# Side-chain edits to a minibinder against a DUF2726 domain-containing protein

The starting design was a helical minibinder of 94 residues, modelled with its third and fourth helices against a DUF2726 domain-containing protein from Prosthecobacter sp. Nothing was measured experimentally; all structures and effects on binding were computational predictions.

Target sequence (possibly one domain of the protein): MQPTPQAPDNAPARPISQPLLTRSESLFLACLENLSHQRCHIQCKPRLTDFLHDEALAGFQKICQRHIDFFIYRKEDWLPMLAIEFEDDDNSAEKSSRRMRDRKLVNDVLQSTGVPLVHVHAKEIDQIDTLVHKLTAAWHQRAAALET

Starting binder sequence: DLREQIEKFIKILKKMDLEDRDDFIKRLEKLLASADSPDPVNQFINVYKLVQIIKAVLEIAKKNDEKEYVKILQKHLKKVRKIFKKSADYFFDN

Predicted complex (target, then binder):
């Protein structure tokens, strides 16, 4: 008796590959790609430890597996420019609760590096004026801070 | 010139037989009303909106197998994308 290539009915779930992004996150990524016109790098679901490697990670065990939804880098050198937390009306209660518990710590870590954290709600994909002004302001704030 | 490109696209749309043509034209007329904004952020937003409308109409033309209009729209989109690329210089400093 062997499993067929088709998944057996009532069998325990098998590990499968899953999409990295939800549908709304995928729509937002497409929006970011259109807006950026390849003038920056966009990273999906990075861990904080992917770009933070020093004392700014004090207490890093609490956040070492914490993801940021999107991270935007300067094209020429991959310098971190801004972080994006993407909020969806359909977020699970678990994701919303985790975000609240970790919010201050993530904000403190990013603030210590000078990288702005931008909160974007899924409805803002249809409110492009608001979205562009918010992203542009964060980018210019970061760029200005780097010159000092 | 963004105004010029919007006016050209309206002329193209008026020649096409599209179910939602009047809705696209209304969206373009709203865009035309703000086309001369001196604010570079607003200019970037306006060119982005124009690109998205052209892409939407292009996809309809492709689904309908309108080969002549597909070519016209692709040529127009290419021209507007050059404007869009230049408008992005303000936001993503080198």
């Amino acid at each position: 008796m062997q499993p067929t290539p088709q998944a057996p009915d009532n069998a325990p779930a098998r590990p499968i590959s899953q999409p990295l992004l939800t549908r709304s996150e995928s729509l937002f990524l497409a929006c970011l790609e259109n807006l950026s016109h390849q003038r920056c790098h966009i990273q999906c679901k990075p861990r904080l430890t992917d770009f933070l490697h020093d004392e700014a990670l004090a207490g890093f065990q609490k956040i070492c597996q914490r993801h940021i939804d999107f991270f935007i880098y300067r094209k020429e050198d991959w310098l971190p420019m801004l972080a994006i937390e993407f909020e969806d009306d359909d977020n699970s209660a678990e994701k919303s609760s985790r975000r609240m518990r970790d919010r201050k710590l993530v904000n403190d870590v990013l603030q210590s590096t000078g990288v702005p954290l931008v909160h974007v709600h899924a409805k803002e994909i249809d409110q492009i004026d608001t979205l562009v002004h918010k992203l542009t302001a964060a980018w210019h704030q970061r760029a200005a801070a780097l010159e000092t | 010139d963004l105004r010029e490109q919007i006016e050209k696209f309206i002329k193209i749309l008026k020649k096409m037989d599209l179910e939602d043509r009047d809705d696209f034209i209304k969206r373009l007329e709203k865009l035309l009303a703000s086309a001369d904004s001196p604010d570079p952020v607003n200019q970037f937003i306006n060119v982005y909106k124009l690109v998205q409308i052209i892409k939407a109409v292009l996809e309809i033309a492709k689904k309908n197998d309108e080969k002549e209009y597909v070519k016209i729209l692709q040529k127009h989109l290419k021209k507007v994308r050059k404007i869009f690329k230049k408008s992005a210089d303000y936001f993503f400093d080198n």

Binder helix 3 laid Val41, Phe44, Ile45 and Tyr48 across a helical surface centred on target Leu35, Ile128 and Val132. At its margins, binder Lys49 formed a salt bridge with target Asp129, and binder Lys55 hydrogen-bonded to target Asn34. Helix 4 ran past the target loop bearing His37 and Arg39 and brought a cluster of aromatic residues to target Thr136, Trp139 and His140.

Round 1. Binder Tyr90 to Leu replaced a helix 4 residue that rested against target His140 and shared a backbone hydrogen bond with it. Predicted binding was essentially unchanged, and the edit was not kept. Leu90 made no lasting contact, and the backbone hydrogen bond between binder Phe91 and target Trp139 was also lost, suggesting that these interactions contributed little.

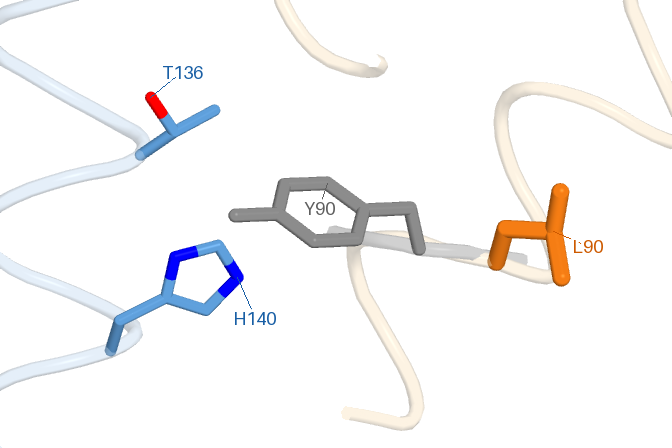
Binder Tyr90 to Leu near target Thr136 and His140, with the old side chain in gray, the new one in orange and target residues in blue. Throughout, dashed lines are the polar contacts of just the one model drawn; the description keeps to bonds found in a majority of the models.

Round 2. Binder Phe84 to Val and Phe92 to Asn were made together on helix 4. Phe84 had lain against target Asn34 and His37, and Phe92 against target Ser36, Arg39, Cys40 and Trp139. The pair was predicted to impair binding severely and was discarded. The variant could not be placed reliably on the target. Exchanging two large rings for a small branched group and a polar amide probably removed important packing, although the two effects were not separated here.

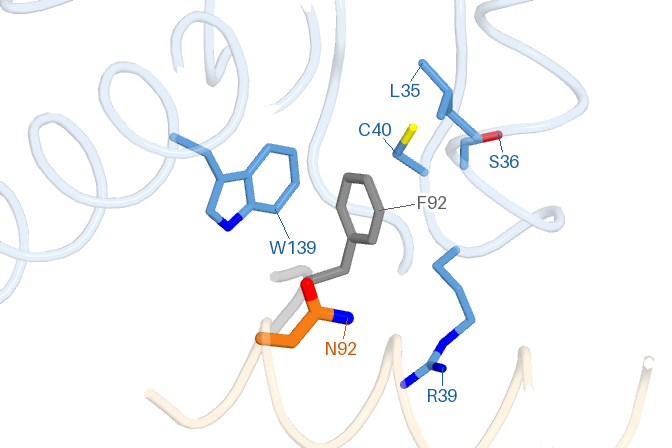
Binder Phe92 to Asn, overlaid on the earlier design's pose, with target Leu35, Ser36, Arg39, Cys40 and Trp139.

Round 3. Binder Tyr48 to Leu was combined with Phe91 to Glu. Tyr48, on helix 3, had contacted target Asn34, Leu35 and Ile128; Phe91, on helix 4, had touched target Thr136 and made a backbone hydrogen bond to Trp139. The modelled interface deteriorated sharply, and the starting design was retained. No dependable binding arrangement emerged. Shorter reach at position 48, the cost of shielding a carboxylate from water at position 91, or both could have been responsible.

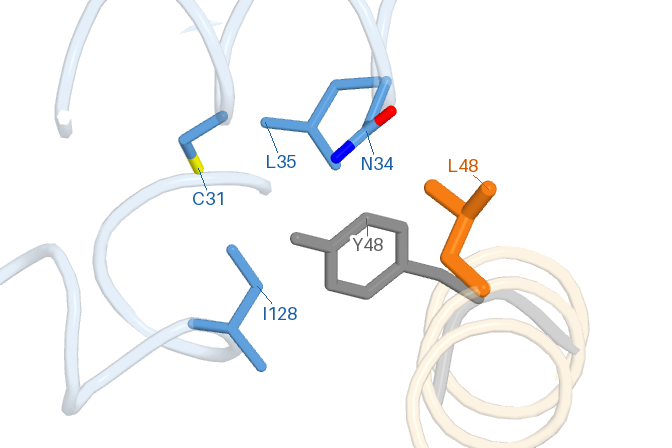
Binder Tyr48 to Leu, overlaid on the earlier design's pose, with target Cys31, Asn34, Leu35 and Ile128.

Round 4. Binder Lys85 to Glu was paired with Asn94 to Val. Lys85, on helix 4, had rested on target His37 with a backbone hydrogen bond to Arg39, while the terminal Asn94 only grazed target Arg39 and Glu76. The edits were predicted to leave binding about the same, and neither was kept. Glu85 preserved both interactions, which evidently did not need a positive charge. Val94 reached target Ala143, and the backbone hydrogen bond of binder Phe91 moved from target Trp139 to His140.

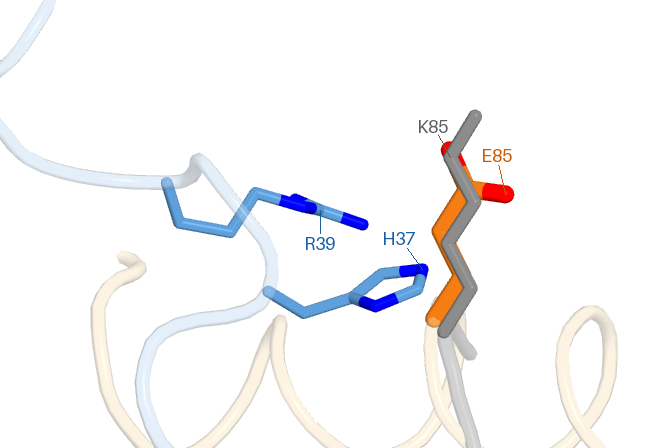
Binder Lys85 to Glu beside target His37 and Arg39.

Round 5. Binder Phe84 to Val was tried alone, removing the ring that lay against target Asn34 and His37. This was predicted to weaken binding, and Phe84 stayed. The variant's placement was too uncertain for contacts to be assigned. Valine probably could not cover the same surface, and its β-branched side chain is also less suited to a helix. The larger loss in round 2 suggested that Phe92 to Asn had carried a cost of its own.

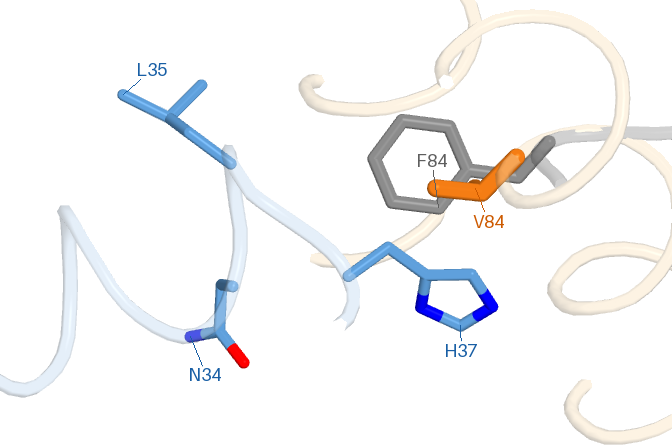
Binder Phe84 to Val with target Asn34, Leu35 and His37.

Round 6. Binder Phe44 to Tyr and Phe91 to Tyr each added a hydroxyl to an interface ring. Phe44, on helix 3, had contacted target Leu35 and Val132, and Phe91 had met target Thr136 and Trp139. The modelled interface improved, and this variant became the best design so far. Tyr44 hydrogen-bonded to the backbone of target Leu35 and Tyr91 to target Thr136, each also packing against its partner. Binder Ala88 gained contact with target His37, and binder Asp93 formed a salt bridge with target Arg39. Binder Lys85 lost its backbone hydrogen bond, and Tyr90 its packing against target His140. The new polar interactions may have supplied the gain, but neither edit could be credited alone.

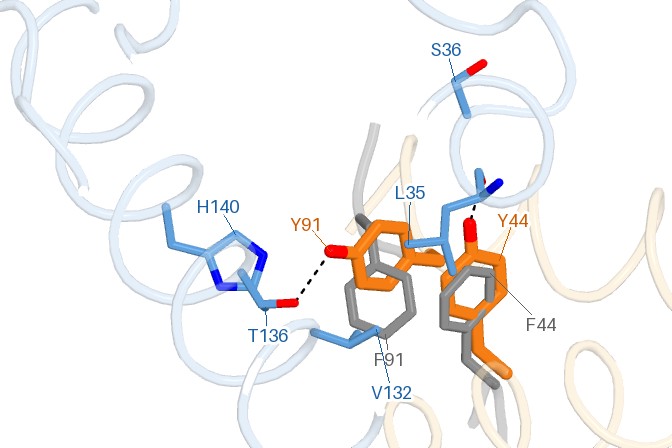
Binder Phe91 to Tyr and Phe44 to Tyr with target Leu35, Ser36, Val132, Thr136 and His140.

Round 7. Binder Lys55 to Tyr and Lys85 to Arg were introduced into that design. Lys55, on helix 3, by then only brushed target Asn34, and Lys85 still rested on target His37. The combination was predicted to impair binding and was dropped. Tyr55 found no stable partner, while Arg85 kept the histidine contact. These small differences did not clearly explain the loss.

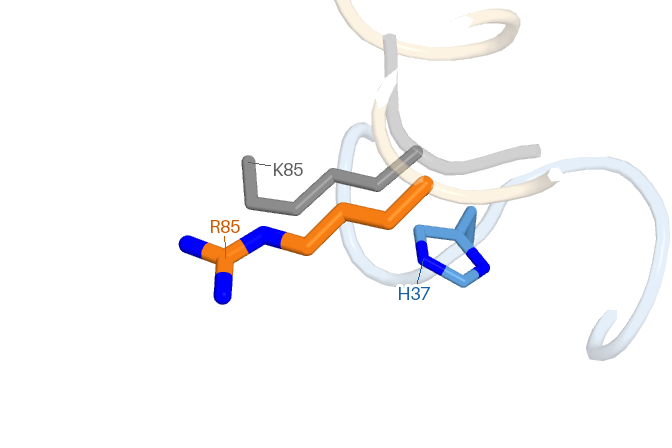
Binder Lys85 to Arg beside target His37.

Round 8. Binder Lys55 to Arg and Asp89 to Glu both conserved charge. Lys55 had been in marginal contact with target Asn34, and Asp89, on helix 4, had formed a salt bridge with target Arg39. Binding was predicted to weaken greatly, so neither edit was carried forward. Arg55 remained peripheral, and Glu89 kept the salt bridge while also lying against the arginine. Binder Phe84 gained contact with target Leu35; binder Tyr91 met target His140 but lost its hydrogen bond to Thr136. The longer glutamate may have shifted helix 4, though the contacts did not account for so large an effect.

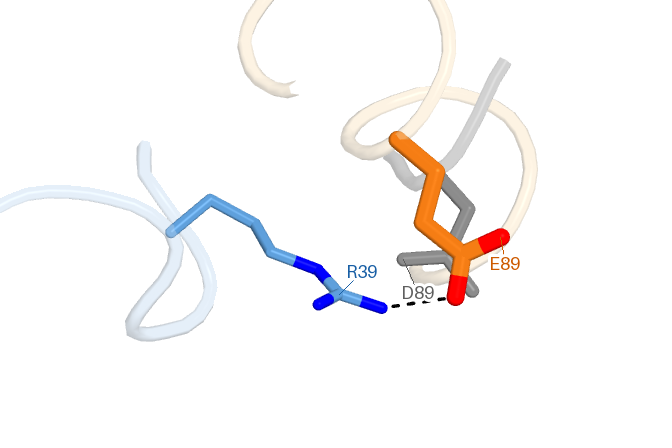
Binder Asp89 to Glu beside target Arg39.

Round 9. Binder Asn94 to His altered the terminal residue, which at this stage grazed target His140. The modelled interface neither improved nor deteriorated appreciably, and Asn94 was retained. His94 made the same faint contact. Together with round 4, this suggested that the end of the chain mattered little.

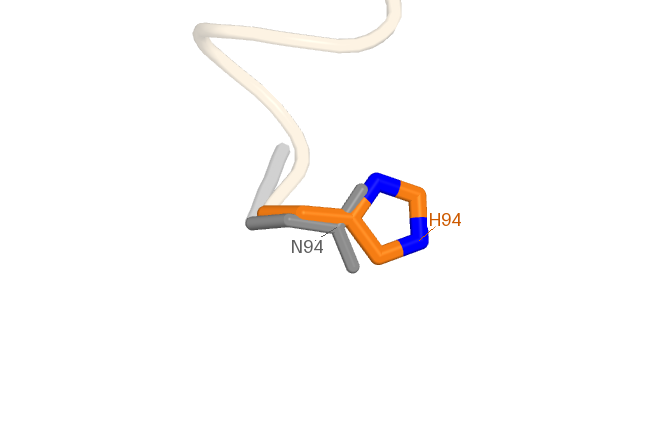
Binder Asn94 to His, with no target residue near enough to be drawn.

Round 10. Binder Tyr44 to Trp was made with Ala88 to Thr. Tyr44 had packed against target Leu35 and hydrogen-bonded to its backbone, and Ala88, on helix 4, had sat against target His37. The edits were predicted to impair binding markedly and were rejected. No trustworthy placement of the binder was obtained. Both replacements added bulk at the interface, so crowding at either site was a plausible cause.

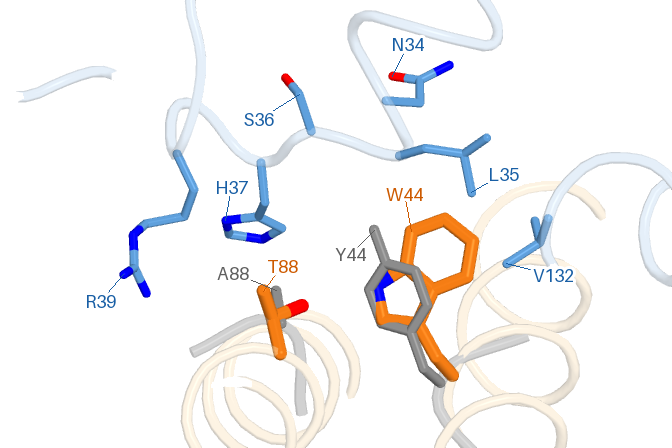
Binder Tyr44 to Trp and Ala88 to Thr, overlaid on the earlier design's pose, with target Asn34, Leu35, Ser36, His37, Arg39 and Val132.

Round 11. Binder Arg81 to Asp was combined with Tyr91 to Phe, a return to the starting residue. Arg81, on helix 4, had scarcely reached target His37, while Tyr91 had packed against and hydrogen-bonded to target Thr136. The pair was predicted to strengthen binding, and both edits entered the best design so far. Asp81 lay against target His37 and hydrogen-bonded to it, and Phe91 settled on target His140. Binder Phe84 gained contact with target Leu35, binder Ala88 lost contact with target His37, and binder Asp93 came near the like charge of target Glu76. A short carboxylate able to accept a hydrogen bond plausibly suited the histidine better than arginine had, although that edit was not isolated. The hydroxyl at position 91 appeared dispensable.

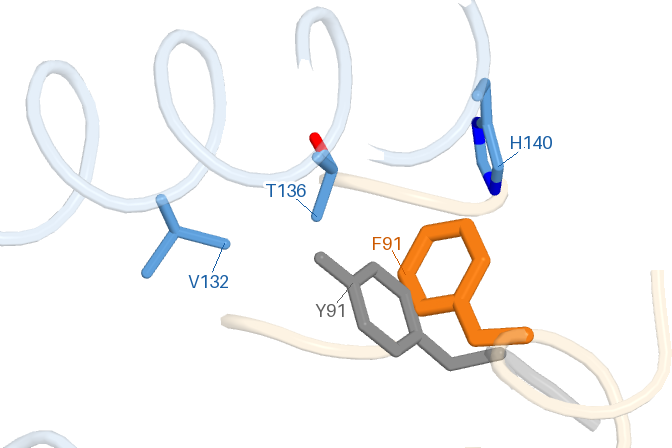
Binder Tyr91 to Phe with target Val132, Thr136 and His140.

Round 12. Binder Tyr48 to Ile replaced the ring spanning target Asn34, Leu35 and Ile128. The modelled interface deteriorated, and tyrosine was kept. Of those partners, Ile48 reached only Leu35. Binder Tyr44 and Phe84 both lost packing against target Leu35, and Phe84 also against Asn34, although binder Ile45 gained contact with target His133. Consistent with round 3, the long aromatic side chain seemed to bridge the two target helices and support neighbouring contacts in a way that shorter aliphatic ones could not.

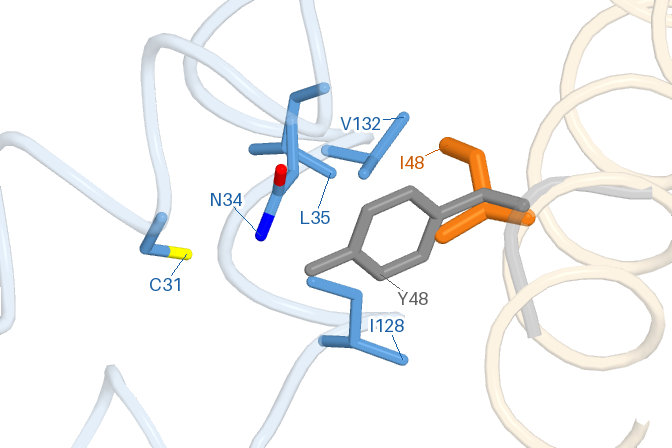
Binder Tyr48 to Ile with target Cys31, Asn34, Leu35, Ile128 and Val132.

Round 13. Binder Ile45 to Thr and Lys49 to Ala changed adjacent turns of helix 3. Ile45 had contacted target Asp129 and Val132; Lys49 had lain along target Ile128 and paired with Asp129. The edits were predicted to weaken binding substantially and were not adopted. Thr45 touched all three target residues and hydrogen-bonded to Asp129, but Ala49 made no persistent contact. Binder Asp93 lost both its salt bridge with target Arg39 and its proximity to Glu76. A neutral hydrogen bond probably could not make up for the missing salt bridges and nonpolar surface.

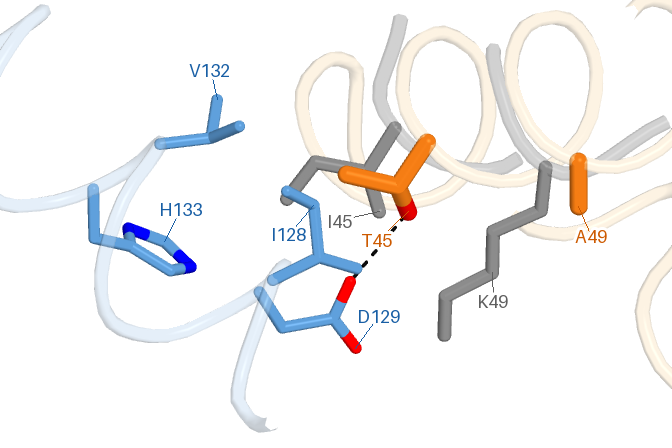
Binder Ile45 to Thr and Lys49 to Ala with target Ile128, Asp129, Val132 and His133.

Round 14. Binder Ile45 to Met and Lys49 to Arg placed a different hydrophobic and basic pair at the positions contacting target Ile128, Asp129 and Val132. The modelled interface deteriorated severely, leaving the best design so far unchanged. The variant had no well-defined position on the target, so contacts offered no explanation. With round 13, the result suggested that side-chain shape mattered at one or both positions.

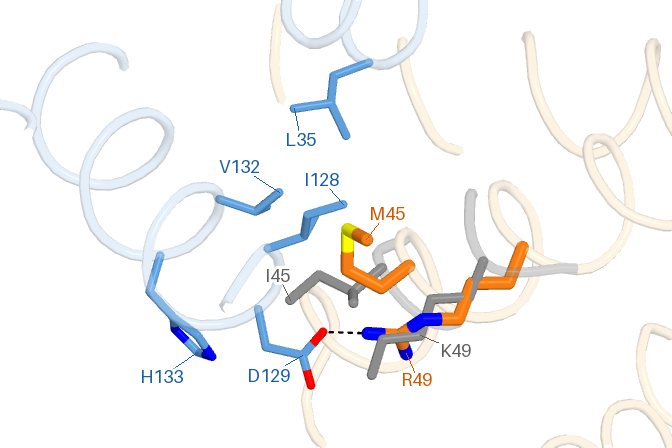
Binder Ile45 to Met and Lys49 to Arg with target Leu35, Ile128, Asp129, Val132 and His133.

Round 15. Binder Tyr44 to Ile replaced a residue that by then touched target Leu35 and Val132 and hydrogen-bonded to the Leu35 backbone. The edit was predicted to improve binding and was kept. Ile44 only skimmed those two residues, but new packing appeared between binder Val41 and target Thr136, binder Ile45 and target His133, and binder Phe91 and target Trp139. Binder Asp93 also no longer lay close to target Glu76. The smaller side chain may have let the surrounding surfaces fit more closely, outweighing the lost hydrogen bond. This reading was compatible with crowding by tryptophan in round 10, and with a hydroxyl being useful while a ring occupied the site in round 6.

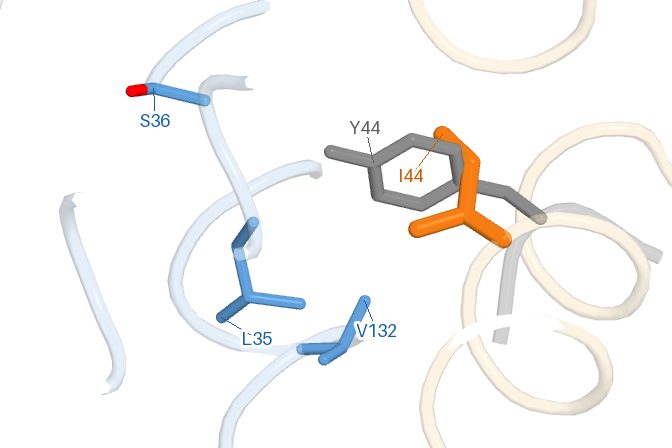
Binder Tyr44 to Ile with target Leu35, Ser36 and Val132.

The design from round 15 was the best overall, with a confidently modelled interface and predicted binding greatly improved over the start. Because position 91 had reverted, its net edits were Phe44 to Ile and Arg81 to Asp.

Final binder sequence: DLREQIEKFIKILKKMDLEDRDDFIKRLEKLLASADSPDPVNQIINVYKLVQIIKAVLEIAKKNDEKEYVKILQKHLKKVDKIFKKSADYFFDN

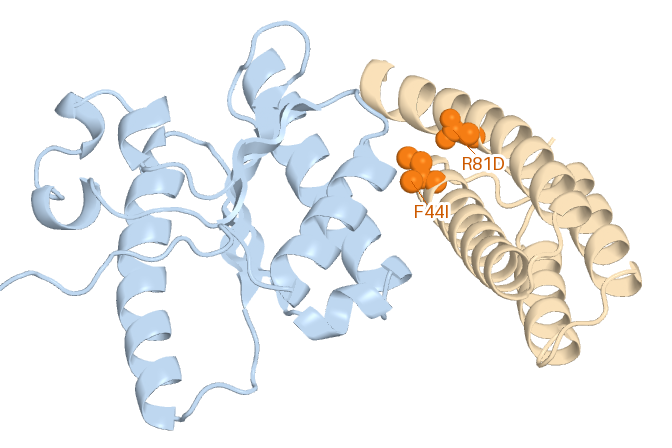
The final complex, with the target in pale blue, the binder in pale orange and side chains that differ from the start as orange spheres.

On binder helix 3, the predictions favored a large aromatic, Tyr48, across target Asn34, Leu35 and Ile128. Beside it they favored the branched hydrophobic Ile45 over target Val132, together with Lys49 paired to target Asp129. A compact Ile44 was preferred to tyrosine despite making less direct contact. In the final model, binder Val41 covered target His133 and Thr136, and binder Asn42 hydrogen-bonded to that histidine.

On helix 4, the predictions favored phenylalanine at position 84 against target Asn34 and His37, at 91 against target Thr136, Trp139 and His140, and at 92 among target Ser36, Arg39, Cys40 and Trp139. Short acidic side chains complemented the target loop, with binder Asp81 at His37 and binder Asp89 and Asp93 at Arg39. Binder positions 90 and 94 appeared tolerant, as did the charge at 85.

The predictions disfavored replacing the binder's rings at 48 or 84 with smaller aliphatic groups. On the less direct evidence of paired edits, they also argued against Glu91 or Asn92, added bulk at 44 and 88, reshaping the pair at 45 and 49, and replacing Lys55 while lengthening the side chain at 85 or 89, even where charge was conserved.